# Sequence edits in a minibinder for a bacterial COQ10 START domain protein

The target is a bacterial coenzyme Q-binding protein COQ10 START domain-containing protein.

Target sequence: MADVEKTVLIGYSAEQMFDLVTDVKDYPNFLPWCGGVEIYEQTETSLDARVDIAFKGIHQFFRTRNVQTRPTRIDMTFADGPFKSFTGFWIFTPLRADACKINFHLHYEFSSVILEKLIGPVFSMIANTFVDSFVKRAEAVYGES

Starting binder: DNISENITEEERQEIINAGQFNLSFVQYFFEGAEGDGEDMARVEKAKEQMKETLEQLVKKHPDDEEFKSILERLIAA

All structures and outcomes here come from computational prediction, and none has been measured.

## S4Y/N22S

Binder Ser4, in the N-terminal loop, has no stable target contact, while Asn22 on helix 1 rests against target Leu118 and hydrogen-bonds to its backbone. In the S4Y/N22S mutant, the binder's predicted hold on the target is much stronger, and this becomes the working design.

Tyr4 reaches target Ile114, and binder Ile3 gains target Val113. Ser22 keeps the hydrogen bond with less bulk. Better hydrophobic coverage and a closer fit could both help, though their contributions can't be separated.

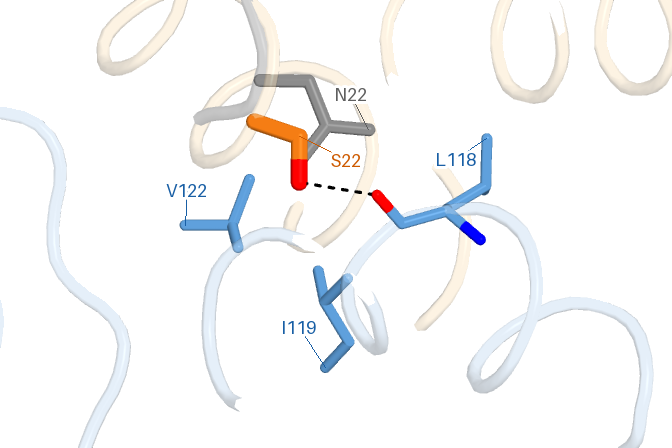
N22S beside target Leu118, Ile119 and Val122, with the old side chain gray, the new one orange and target residues blue. Dashes in these pictures mark polar contacts in a single prediction; some don't hold up in repeat predictions, and the text doesn't count them.

## E14R/L54R

Binder Glu14 on helix 1 touches target Leu115, and Leu54 on helix 2 touches target Leu118. Bottom line on E14R/L54R: poorer predicted binding than the working design.

Arg14 still meets Leu115, but Arg54 makes no lasting contact, and binder Leu57 loses target Ile114. Replacing a leucine with a charged residue beside this hydrophobic patch is the likelier problem.

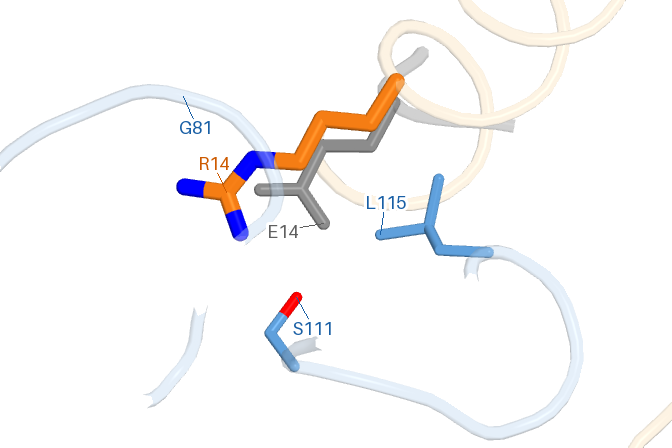
E14R with target Gly81, Ser111 and Leu115.

## F21N/Q49W

Binder Phe21 on helix 1 spans target Ile53, Phe55, Gln60, Ile119 and Val122. Gln49 on helix 2 lies against target Lys117 and hydrogen-bonds to its backbone. Against the working design, this mutant's predicted affinity is far lower.

Asn21 touches only target Ile58, and Trp49 finds no steady partner. A small amide probably can't bridge the target's strands and helix as the ring does, and the lost hydrogen bond may add to the cost.

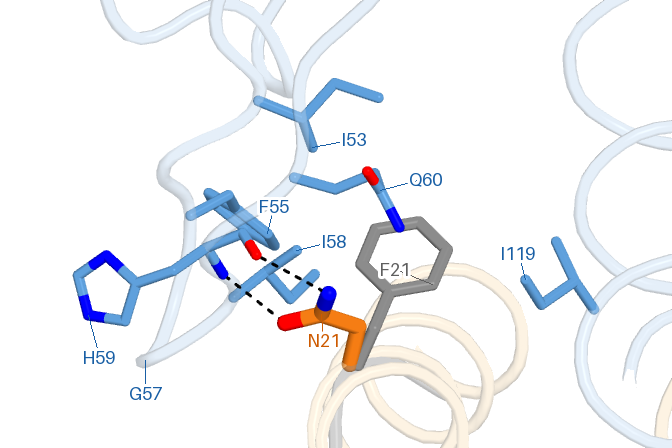
F21N among target Ile53, Phe55, Ile58, Gln60 and Ile119.

## M50I

Binder Met50 on helix 2 sits against target Leu118. With M50I, the modelled hold on the target is stronger, so the working design now carries S4Y/N22S/M50I.

Ile50 keeps the same partner. Binder Phe21 adds target Ile58 and His59, while Gln49 gives up its backbone hydrogen bond and takes over target Pro121 from binder Ala46. The compact, branched isoleucine may let the helices seat better, although its own contacts don't explain the gain.

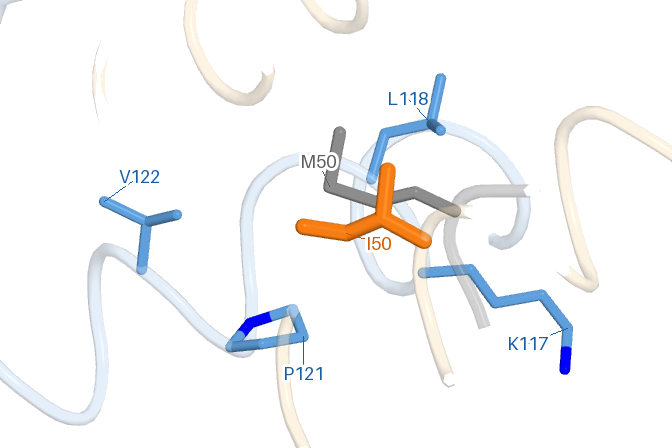
M50I near target Lys117, Leu118, Pro121 and Val122.

## F21M/E31L

Binder Phe21 now contacts target Ile53, Phe55, Ile58, His59, Gln60 and Val122. Further along helix 1, Glu31 forms a salt bridge with target Lys56. The verdict on F21M/E31L is poorer computed binding.

Met21 retains only Ile53 and Gln60, and Leu31 trades the salt bridge for contact with target Phe55. Hydrophobicity alone may not replace a broad ring, but the missing charge pair could also be responsible.

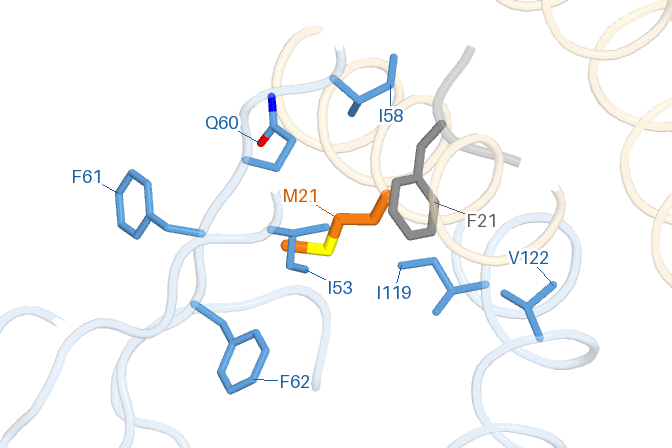
F21M with target Ile53, Ile58, Gln60, Ile119 and Val122.

## G32E

Binder Gly32, late in helix 1, has no consistent contact with the target. Predicted affinity for G32E is lower than for the working design.

Glu32 finds no partner either, yet the interface shifts: binder Phe21 loses target Phe55, Ile58 and His59, while binder Phe25 gains target Trp33, Ile53 and Ile126. The effect seems indirect, perhaps a change in how helix 1 lies.

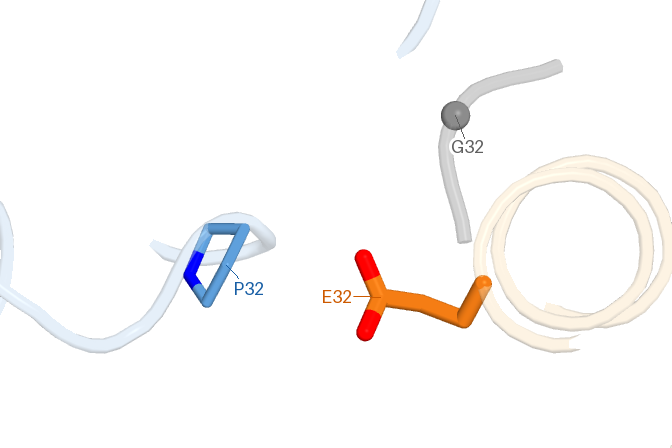
G32E near target Pro32, with the old binder superimposed on the new pose.

## F21M/Q27T

Binder Phe21 links the target's strands to its Val122, and Gln27, also on helix 1, leans on target Lys56. In this mutant, the binder's expected grip is weaker.

Met21 reaches target Ile53, Gln60 and Ile119, and Thr27 keeps Lys56 while adding target Phe55. Binder Phe25 loses target Phe55 and Met125, as it does in F21M/E31L, which casts suspicion on the shared methionine.

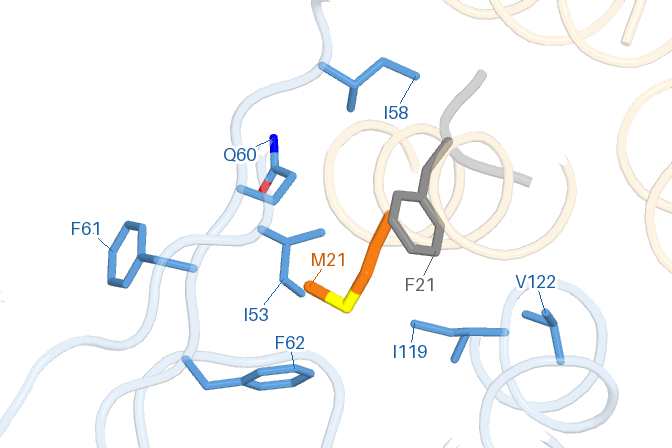
F21M amid target Ile53, Ile58, Gln60, Phe62 and Ile119.

## F21Q/F25Y

Binder Phe21 and Phe25 sit a turn apart, both touching target Phe55 and Val122, with Phe25 also on target Met125. The upshot for F21Q/F25Y is much poorer predicted binding.

Gln21 meets only target Ile58 and Gln60, and Tyr25 lies against target Ile58, Val122 and Ile126. Neither holds Phe55. Both edits put polar groups on a largely hydrophobic surface, where burying them is probably costly.

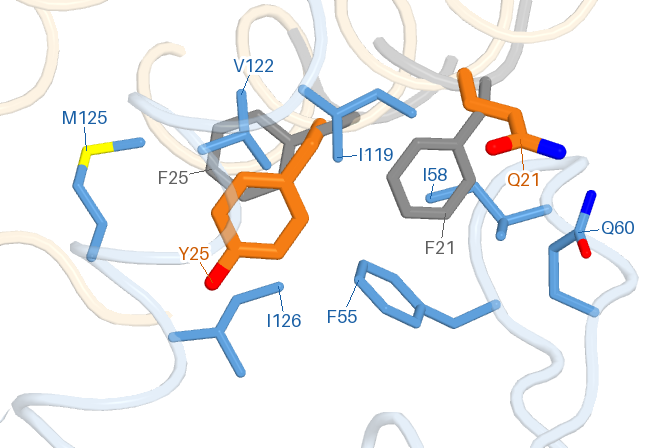
F21Q/F25Y with target Phe55, Ile58, Gln60, Val122, Met125 and Ile126.

## S24W/Q49I

Binder Ser24 on helix 1 nestles against target Phe55 and Ile58, and Gln49 touches target Pro121. Relative to the working design, computed affinity is lower.

Trp24 contacts target Trp33 and Phe55, and Ile49 contacts target Lys117 and Pro121. However, binder Phe21 and Phe25 both lose Phe55, suggesting that the bulky indole displaces its neighbours.

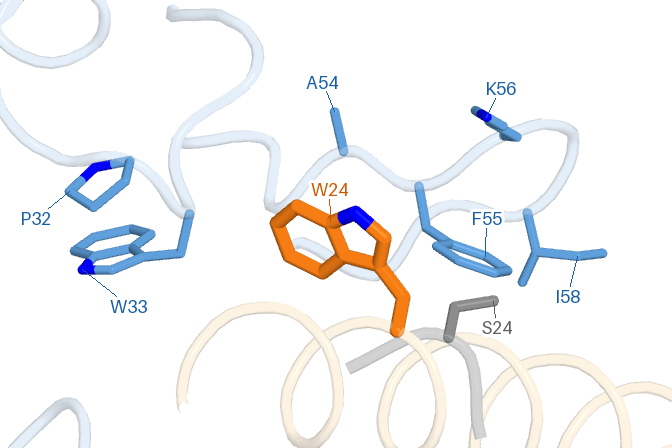
S24W beside target Pro32, Trp33, Phe55 and Ile58.

## Q27Y/T53Q

Binder Gln27 touches target Lys56, while Thr53 on helix 2 touches target Lys117 and Leu118. With Q27Y/T53Q, the predicted hold on the target weakens.

Tyr27 has no settled partner, and Gln53 keeps only Lys117. Target Ile114 exchanges binder Tyr4 and Leu57 for Glu11 and Glu14, which are plausibly poorer companions for a hydrophobic side chain.

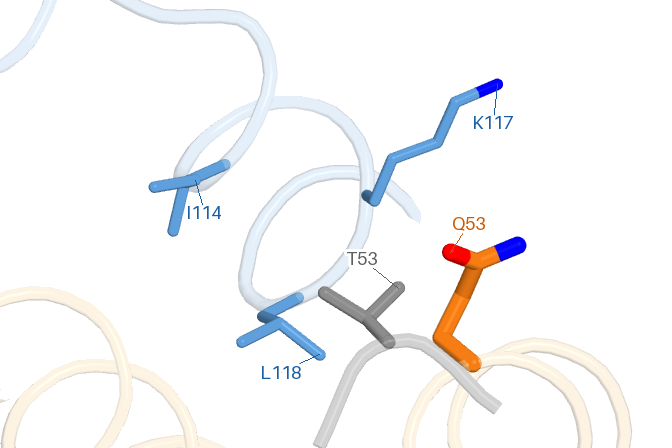
T53Q with target Ile114, Lys117 and Leu118.

## F29L

Binder Phe29 on helix 1 makes no persistent target contact in the working design. Bottom line on F29L: poorer modelled binding.

Leu29 does reach target Met125, but binder Phe21 loses target His59 and binder Ser24 loses target Ile58. The ring may help position the helix, though the contacts give no clear explanation.

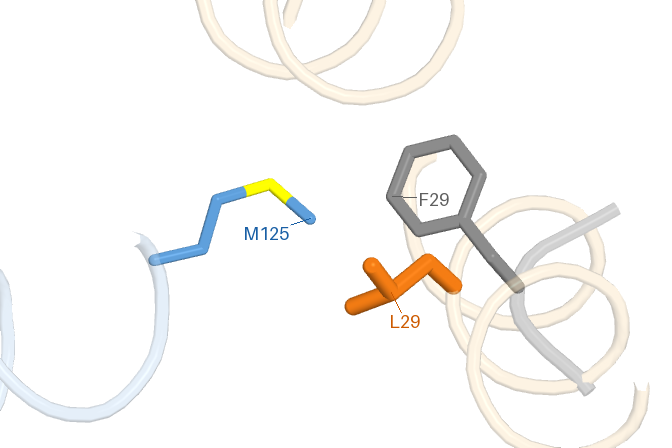
F29L next to target Met125.

## E14M/I50Y

Binder Glu14 only grazes target Leu115, and Ile50 rests on target Leu118. This mutant's expected affinity falls far below that of the working design.

Met14 settles on Leu115. Tyr50 spreads across target Lys117, Leu118, Pro121 and Val122, hydrogen-bonding to the Val122 backbone. Meanwhile binder Ala18 loses Leu118 and binder Phe21 loses target His59. Despite its extra contacts, tyrosine may be too large here, although Met14 could share the blame.

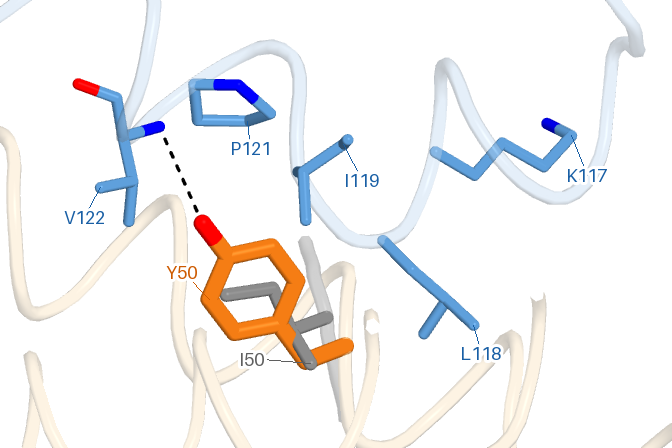
I50Y against target Lys117, Leu118, Pro121 and Val122.

## I7N/E31K

Binder Ile7 in the loop covers target Ile114, and Glu31 pairs with target Lys56. In the I7N/E31K mutant, the computed hold is weaker.

Neither new residue keeps a stable contact. Asparagine gives up hydrophobic packing, and lysine brings a like charge toward Lys56, so either edit could explain the drop.

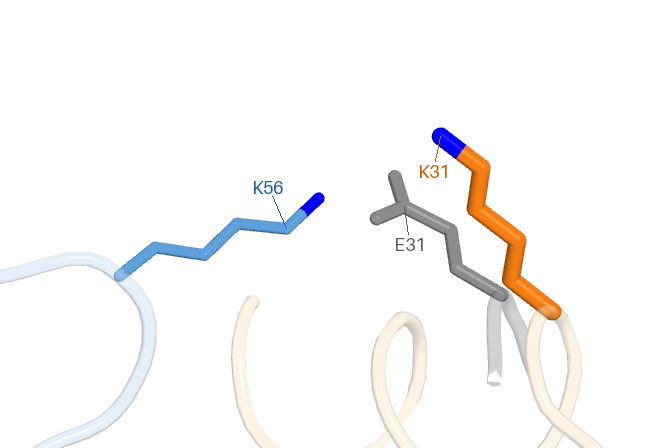
E31K and target Lys56.

## S22L

Binder Ser22 hydrogen-bonds to the backbone of target Leu118. The result for S22L is far poorer predicted binding.

Leu22 touches target Leu118, Ile119 and Val122, but its side chain can't form that bond. Binder Ala18 loses Leu118, and binder Phe21 loses target His59 and Val122. This spot appears to suit a small polar residue, with leucine probably crowding its neighbours off the surface.

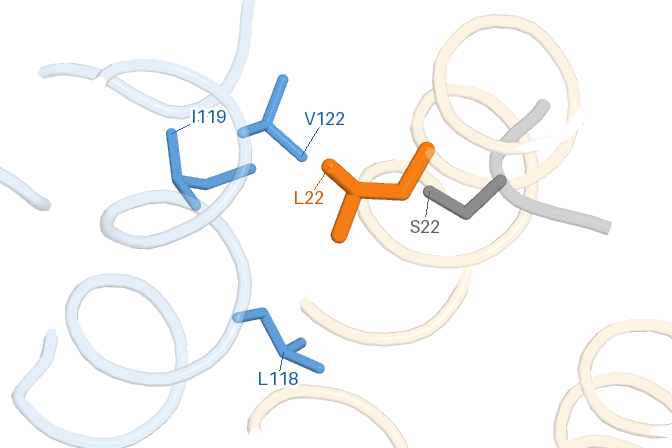
S22L beside target Leu118, Ile119 and Val122.

## F21N/E31W

Binder Phe21 lies across the target's strands, and Glu31 supplies the salt bridge to target Lys56. Compared with the working design, modelled affinity is much lower.

Asn21 contacts only target Gln60, with a hydrogen bond, and Trp31 has no regular partner. The new bond seemingly can't repay the loss of both ring packing and the charge pair.

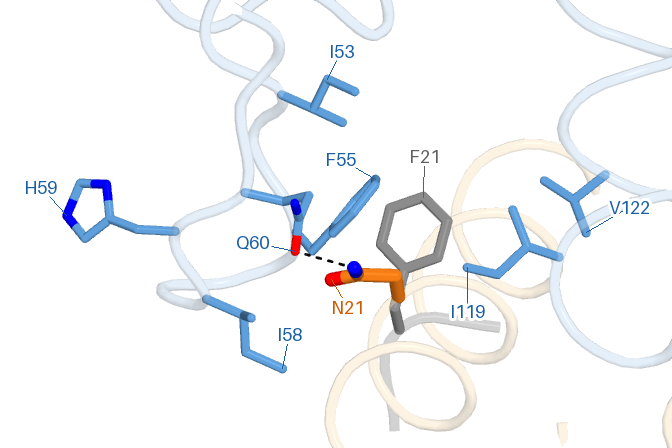
F21N with target Ile53, Phe55, Ile58, His59, Gln60 and Val122.

## I3K/Y28I

Binder Ile3 in the loop touches target Val113 and Ile114, and Tyr28 on helix 1 touches target Phe55. With these edits, the binder's predicted grip loosens.

Lys3 keeps only Val113, and Ile28 meets target Pro32 instead of Phe55. Binder Phe21 also loses target Ile58, His59 and Val122. Thinner coverage of both hydrophobic patches is a plausible cause.

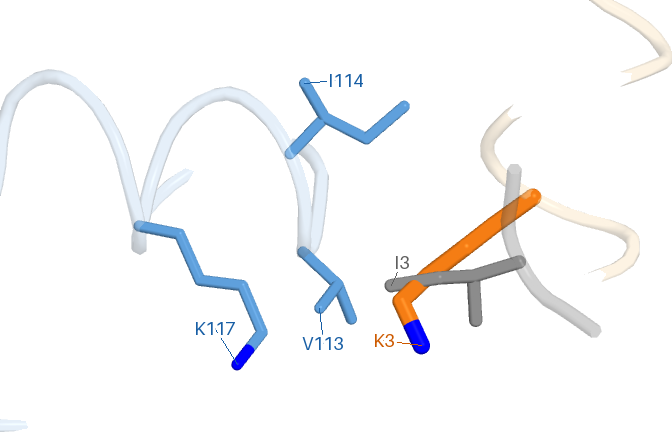
I3K near target Val113, Ile114 and Lys117.

## A46V

Binder Ala46 on helix 2 just brushes target Pro121 and Met125. Bottom line on A46V: predicted binding is essentially unaffected, and the working design keeps alanine.

Val46 sits against target Pro121 and Val122. There seems to be room for a slightly larger side chain, but little reward for it.

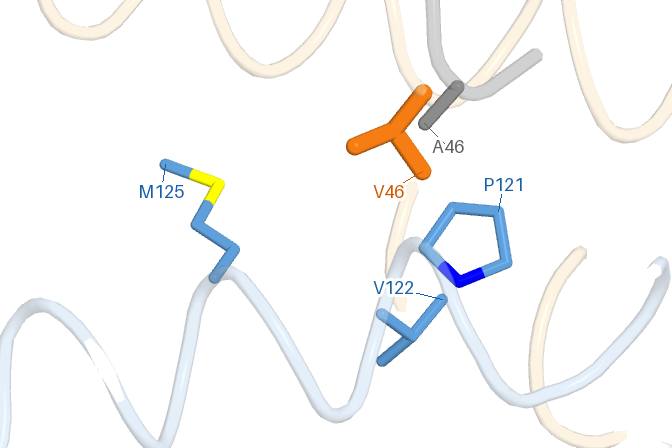
A46V with target Pro121, Val122 and Met125.

## What the predictions favor

The best design overall is S4Y/N22S/M50I, with a confidently modelled interface and much stronger predicted binding than the start.

Final binder: DNIYENITEEERQEIINAGQFSLSFVQYFFEGAEGDGEDMARVEKAKEQIKETLEQLVKKHPDDEEFKSILERLIAA

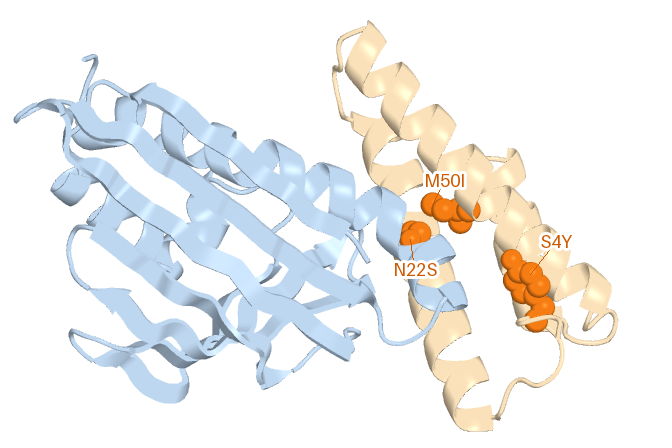
The whole complex, with the target pale blue, the binder pale orange and the S4Y/N22S/M50I side chains as orange spheres.

The predictions favor an aromatic face on binder helix 1. Phe21, Phe25 and Tyr28 gather around target Phe55, and the two phenylalanines also reach target Val122. Every mutant lacking Phe21 fares worse, and those with polar replacements far worse, although each carries a second edit. Nearby, small residues appear to fit best: binder Ser22 for its hydrogen bond to the target Leu118 backbone, and probably Ser24 to leave room for the rings.

Target Ile114 and Leu118 seem to want hydrophobic cover. Binder Ile3, Tyr4, Ile7, Ile15 and Leu57 surround the former, while Ala18, Ile50, Thr53 and Leu54 meet the latter, with isoleucine preferred over methionine at 50. At the edge, the results are consistent with keeping binder Glu31 opposite target Lys56.

The models argue against bulk at binder position 22, and probably at 24 and 50, and against charged or polar replacements for the hydrophobic contacts. They also favor keeping binder Phe29 and Gly32, even though neither steadily touches the target in the best design.